Interviewer: The target is the antitoxin Xre/MbcA/ParS toxin-binding domain-containing protein from Sneathiella.

Target sequence: MSAQAFMNIENPYRSLGLRSKNPSPIDVVKAVESGFTLRNIKAIARYCLLEDNPKSIESFISRSTVDRLKRTPTKRVSKEISENLYAVWKVAVETRKIYGDDVEKSKRFLNKPHPMLDGKSPLQLAISSNAGADMVVDLLKRTQAGLSV

Starting minibinder: MKTWDQLSPEEQRALLAIKERFLGQVARLKAKVGAERLRKYLVGEEDLTDEVAQDDREVRRAQ

Predicted complex (target, then binder):
Amino acid sequence: MSAQAFMNIENPYRSLGLRSKNPSPIDVVKAVESGFTLRNIKAIARYCLLEDNPKSIESFISRSTVDRLKRTPTKRVSKEISENLYAVWKVAVETRKIYGDDVEKSKRFLNKPHPMLDGKSPLQLAISSNAGADMVVDLLKRTQAGLSV
Amino acid sequence: MKTWDQLSPEEQRALLAIKERFLGQVARLKAKVGAERLRKYLVGEEDLTDEVAQDDREVRRAQ
Repeated sequence: MSAQAFMNIENPYRSLGLRSKNPSPIDVVKAVESGFTLRNIKAIARYCLLEDNPKSIESFISRSTVDRLKRTPTKRVSKEISENLYAVWKVAVETRKIYGDDVEKSKRFLNKPHPMLDGKSPLQLAISSNAGADMVVDLLKRTQAGLSV
Repeated sequence: MKTWDQLSPEEQRALLAIKERFLGQVARLKAKVGAERLRKYLVGEEDLTDEVAQDDREVRRAQ
């Protein structure tokens, strides 16, 4: 499979509601600062491989917030909630670069506790703080060439 | 969720310690067992328990 064909299979920015495969940093900032709709949140959860554990989305938004969004589909969550989802999305992007979009391996990596991560999983670190998510992104970028297929 | 500047000094040190350990151990394990076995270990498809324990011992001895 060519690199071009591989990139055409999935555009990660579509889960953020962006059409471009290479959106400007300003476009990404605007999307996050505007807040996500329920439709965006579902697309992000699918991309981040969180759908198999529906309670994972509850780490970001309450049940009452989901119910409000269902009643008013154009409503957006706060900037803070969207920033938290974006942080986990960045970890998912880097994870999928390592495992070549092998969905099952990406999911196992995100959820597996490791001694070298203080007994936490990458997802647990990313959810615990934006700093934890950024650290996981940095780790993955710095080791990508060594771990990529 | 907290940004880096919102973390306590203890929380910052804990994250830096995790980062340093991960990057070092990944690099050393990759050199010892190769990228493919390391990728499998990180997703639970390979058992590198002995190699990780040996690496931890070697790191302690060098300190």

All structures and outcomes here are computed, not measured.

Binder V43 rests against target Y99, K105 and F109, and its backbone hydrogen-bonds to R108. Is binding increased, decreased or unchanged by V43Y?

Designer: Decreased, in the prediction. The tyrosine reaches target I98 but gives up K105 and the R108 bond. Its ring is probably too bulky here, and the starting design remains the incumbent.

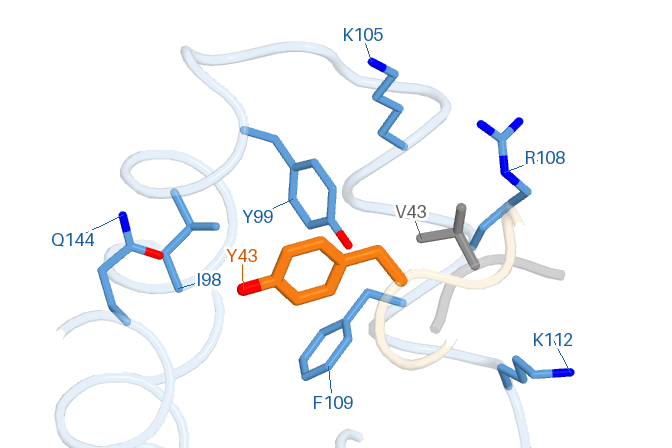
V43Y, with the old side chain gray, the new one orange and target residues, including I98, Y99 and F109, blue. The close-ups each come from a single predicted structure, whose polar contacts are dashed; only those that persist from model to model count as bonds in the text.

Interviewer: Back on that binder, L16 has no stable contact, while F22 touches target M116, L117 and L139. How would L16E/F22W/V43T change engagement?

Designer: It strengthens predicted engagement, so this mutant becomes the incumbent. W22 adds target F109, H114 and a hydrogen bond to T143. T43 keeps valine's packing partners, and E16 still makes no lasting contact. The larger ring may help, but the three changes share the credit.

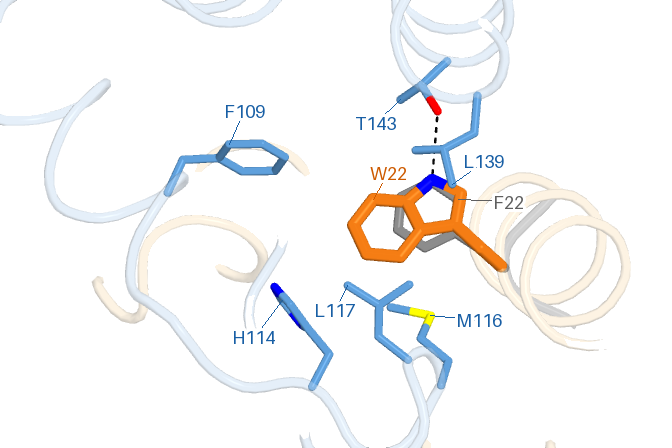
F22W among target F109, H114, M116, L117, L139 and T143.

Interviewer: Binder M1 lies against target S59, F60, N84, I127 and S129, and G44, in a loop, grazes target K112. Does M1Y/G44W weaken or strengthen binding?

Designer: It weakens predicted binding. Y1 hydrogen-bonds to the target backbone at A126 and S129, and W44 meets target R108, N111, K112 and P113. These added contacts don't explain the decline.

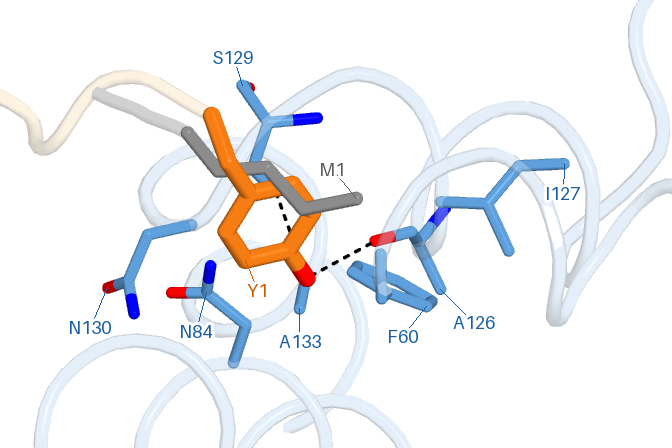
M1Y near target F60, N84, A126 and S129.

Interviewer: The incumbent's W22, on the first helix, has that broad contact and the bond to target T143. After W22V, does it bind more or less avidly?

Designer: Apparently neither; modelled binding looks unchanged. Valine retains only target M116 and L117, while binder R21 and L23 gain hydrogen bonds that may compensate. Tryptophan seems dispensable, though it stays in the incumbent.

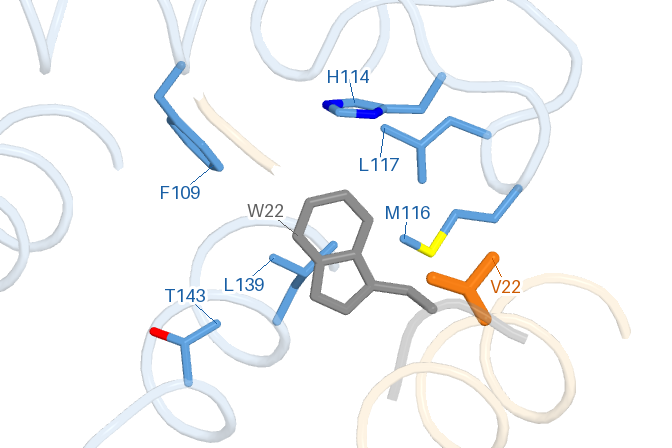
W22V beside target M116, L117, L139 and T143.

Interviewer: On the same helix, binder I18 contacts target L117, D118, L125 and M135. How would you classify the effect of I18M?

Designer: Predicted binding is about unchanged, so I18 stays. Methionine meets the same residues, suggesting that this mostly hydrophobic patch accepts either shape.

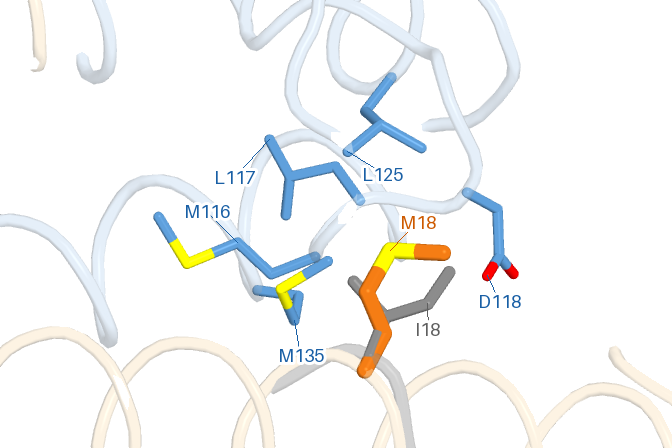
I18M with target L117, D118, L125 and M135.

Interviewer: Binder R39, on the second helix, touches target Y99 and hydrogen-bonds to L147's backbone. M1 sits by target F60, and G44 by K112. What does M1F/R39I/G44D do to engagement?

Designer: It greatly weakens computed engagement. F1 trades target S59 for N130, I39 replaces the L147 bond with packing, and D44 forms a salt bridge with target K112. Losing glycine's flexibility might strain the loop, but this mutant can't separate the causes.

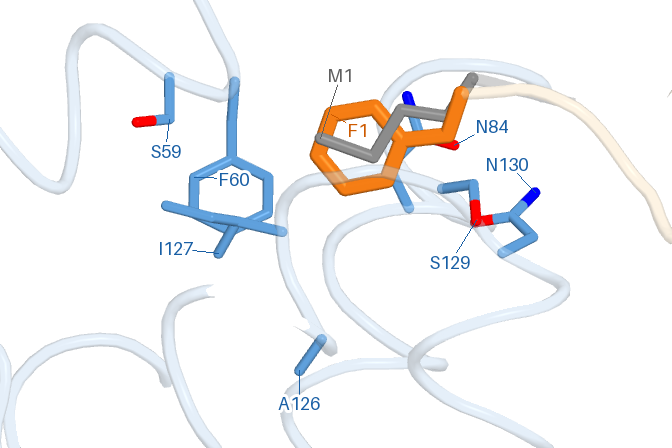
M1F near target S59, F60, N84 and N130.

Interviewer: Binder K19 lies on target M135 and L139 and pairs with D138, close to the positive R142. Does K19R weaken or strengthen binding?

Designer: It strengthens predicted binding and is carried forward. Arginine has the same partners, so the contacts alone don't say why. Its broader charged group may meet target D138 with better geometry.

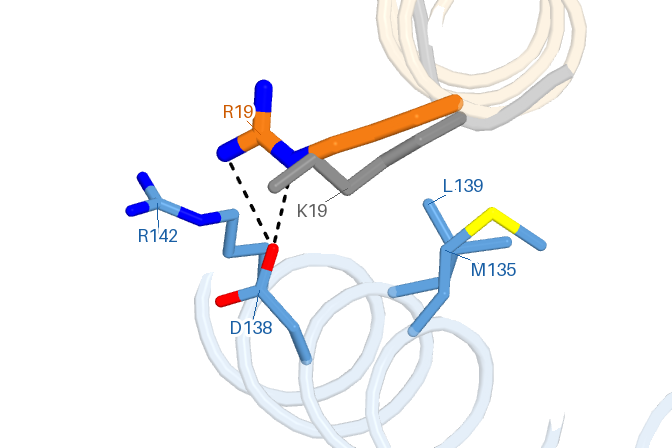
K19R beside target M135, D138, L139 and R142.

Interviewer: Binder V26 touches target M116, L42 contacts target F109 and H114, and M1 is still by target F60. After M1L/V26F/L42K, is binding more or less avid?

Designer: Far less avid, the prediction suggests. L1 loses target S59 and F60, F26 adds target V149, and K42 leaves target H114. Binder W22 also loses its hydrogen bond. A charge against target F109 is plausibly costly, though no change is isolated.

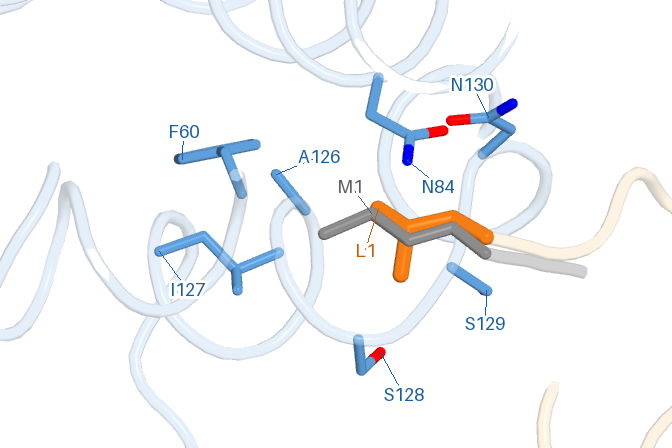
M1L near target F60, N84, I127 and S129.

Interviewer: On the second helix, binder L38 leans on target L147, a turn from L42 at target F109. Is binding increased, decreased or unchanged with L38Q/L42F?

Designer: Sharply decreased, as modelled. Q38 still touches target L147, and F42 now reaches it too, but binder W22 loses target H114 and V26 loses target M116. The ring may crowd its neighbours, or glutamine may suit a leucine partner poorly.

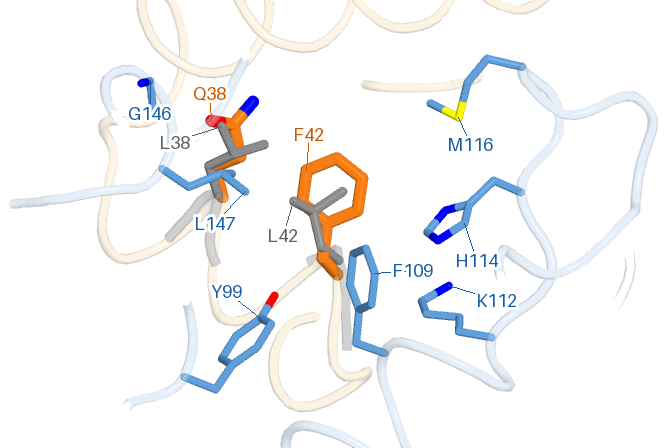
L38Q/L42F with target F109, H114, M116 and L147.

Interviewer: Binder Q25 touches target M116, and I18 occupies the patch around target L117. How would I18M/Q25R change engagement?

Designer: It strengthens predicted engagement, giving a new incumbent. Both positions keep their partners, while binder R21 gains a salt bridge to target D118 and moves its hydrogen bond from P115's backbone to M116's. Since I18M alone was neutral in an earlier incumbent, Q25R or the combination is probably responsible.

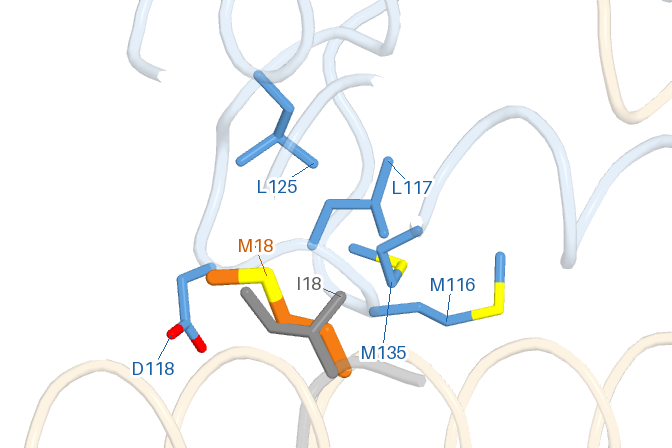
I18M among target M116, L117, D118, L125 and M135.

Interviewer: In this incumbent, binder L42 rests on target F109 alone. Does L42N weaken or strengthen binding?

Designer: It weakens predicted binding severely. Asparagine still touches target F109, but it is polar. Being near leucine in size, it suggests that this spot needs hydrophobic character: an amide gives up water and gets little back from a phenyl ring.

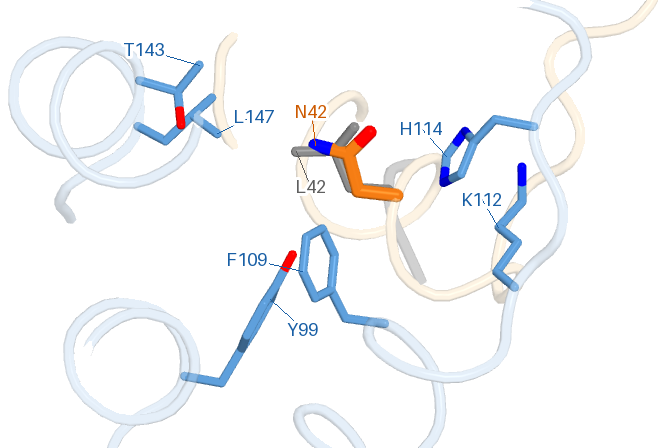
L42N near target Y99, F109, H114 and L147.

Interviewer: Binder L15 contacts target A131 and G132, L23 contacts target L139 and R142, and M1 covers the patch around target I127. After M1G/L15D/L23F, does it bind more or less avidly?

Designer: Much less avidly, by prediction. G1 makes only backbone hydrogen bonds, D15 shifts to target M135, and F23 adds target D138. Removing two hydrophobic side chains is a likely cause, though the individual effects are unresolved.

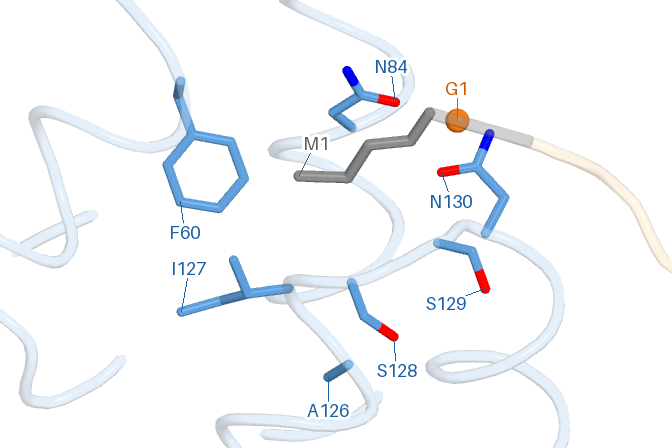
M1G beside target F60, N84, I127 and N130.

Interviewer: Binder V26 just brushes target T143, and binder T43 sits against target Y99, K105 and F109. How do you classify V26L/T43Y?

Designer: Computed binding is greatly decreased. L26 settles against target T143, while Y43 gains target I98 and loses F109. Binder R39 also loses target Y99, and L42 loses target F109. As with V43Y, the ring may displace the second helix.

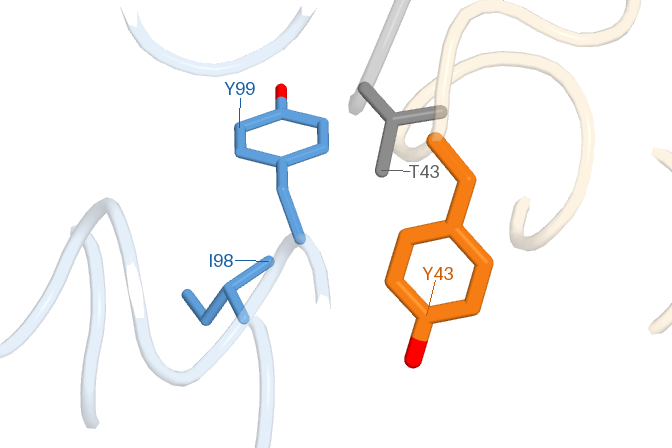
T43Y by target I98 and Y99, with the old binder overlaid on the new pose.

Interviewer: Binder K2 makes backbone-to-backbone hydrogen bonds with target N130 and A131, and L38 touches target L147. Does K2D/L38V weaken or strengthen binding?

Designer: Neither; predicted binding is steady, and the incumbent stays. Both positions keep those contacts. Backbone bonds can presumably survive a reversal of side-chain charge, and valine still offers target L147 a hydrophobic partner.

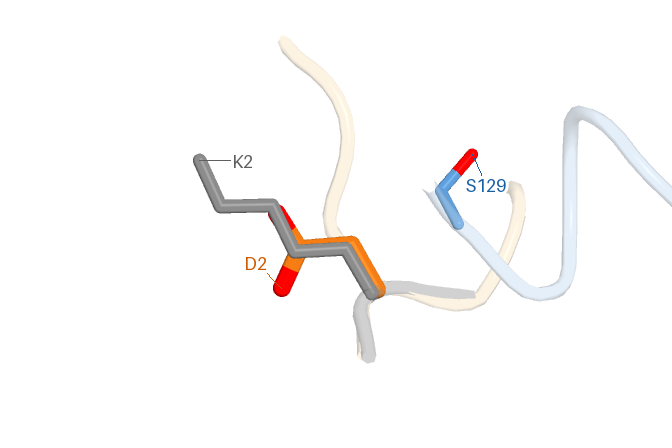
K2D near target S129.

Interviewer: Binder M1 contacts target F60, N84, I127 and S129, T3 skims target N130 and A131, and R39 holds target Y99. How would M1F/T3V/R39I change engagement?

Designer: It leaves modelled engagement about unchanged, and isn't kept. F1 adds target S59, S128 and N130, V3 rests on target N130, and I39 adds target I98 and L147. Lost contacts with target A131 may offset these. This casts suspicion on G44D in the earlier M1F/R39I/G44D, although the backgrounds differ.

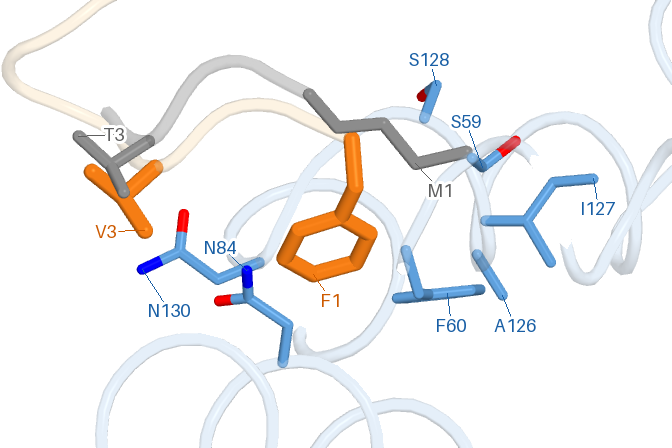
M1F/T3V near target S59, F60, N84 and N130, with the old binder overlaid on the new pose.

Interviewer: Binder R19 pairs with target D138 and lies on M135 and L139, while Y41 hardly reaches target K112 and M116. After R19K/Y41D, is binding more or less avid?

Designer: Far less avid, in the prediction. K19 loses the salt bridge and target L139, and D41 makes only glancing contact. Lysine formed that bridge in earlier designs, so Y41D may contribute, perhaps by shifting the binder.

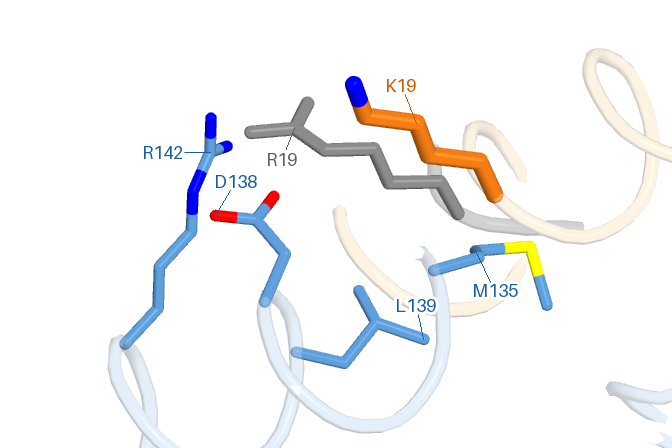
R19K beside target M135, D138, L139 and R142.

Interviewer: Which design comes out best overall?

Designer: The one carrying L16E/I18M/K19R/F22W/Q25R/V43T. It is predicted to bind far better than the start, with a confidently modelled interface.

Final sequence: MKTWDQLSPEEQRALEAMRERWLGRVARLKAKVGAERLRKYLTGEEDLTDEVAQDDREVRRAQ

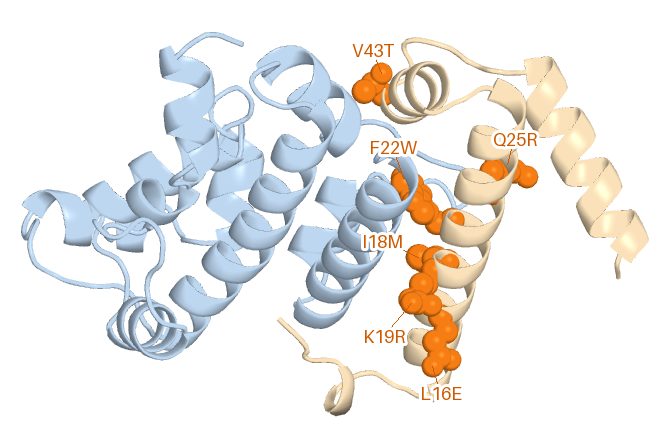
The final complex, with the target pale blue, the binder pale orange and side chains that differ from the start as orange spheres.

Interviewer: What does this target want from a binder?

Designer: The predictions favor a first helix that lays hydrophobic side chains at 15, 18, 22 and 23 across target A131, L117, M135 and L139. Isoleucine or methionine serves at 18, and tryptophan or valine at 22. Arginines border that face: binder R19 at target D138, the one gain traced to a single change, R21 at target D118 and R25 over target M116.

On the second helix, they favor leucine at 42 against target F109, a small branched residue at 43, and leucine or valine at 38. At the binder's N-terminus, methionine or possibly phenylalanine suits position 1, while position 2 works through its backbone.

They disfavor a polar residue at 42 and tyrosine at 43. On the weaker evidence of combined changes, they also discourage phenylalanine at 42, aspartate at 15 or 41, and replacing G44. Extra contacts alone don't reliably improve predicted binding.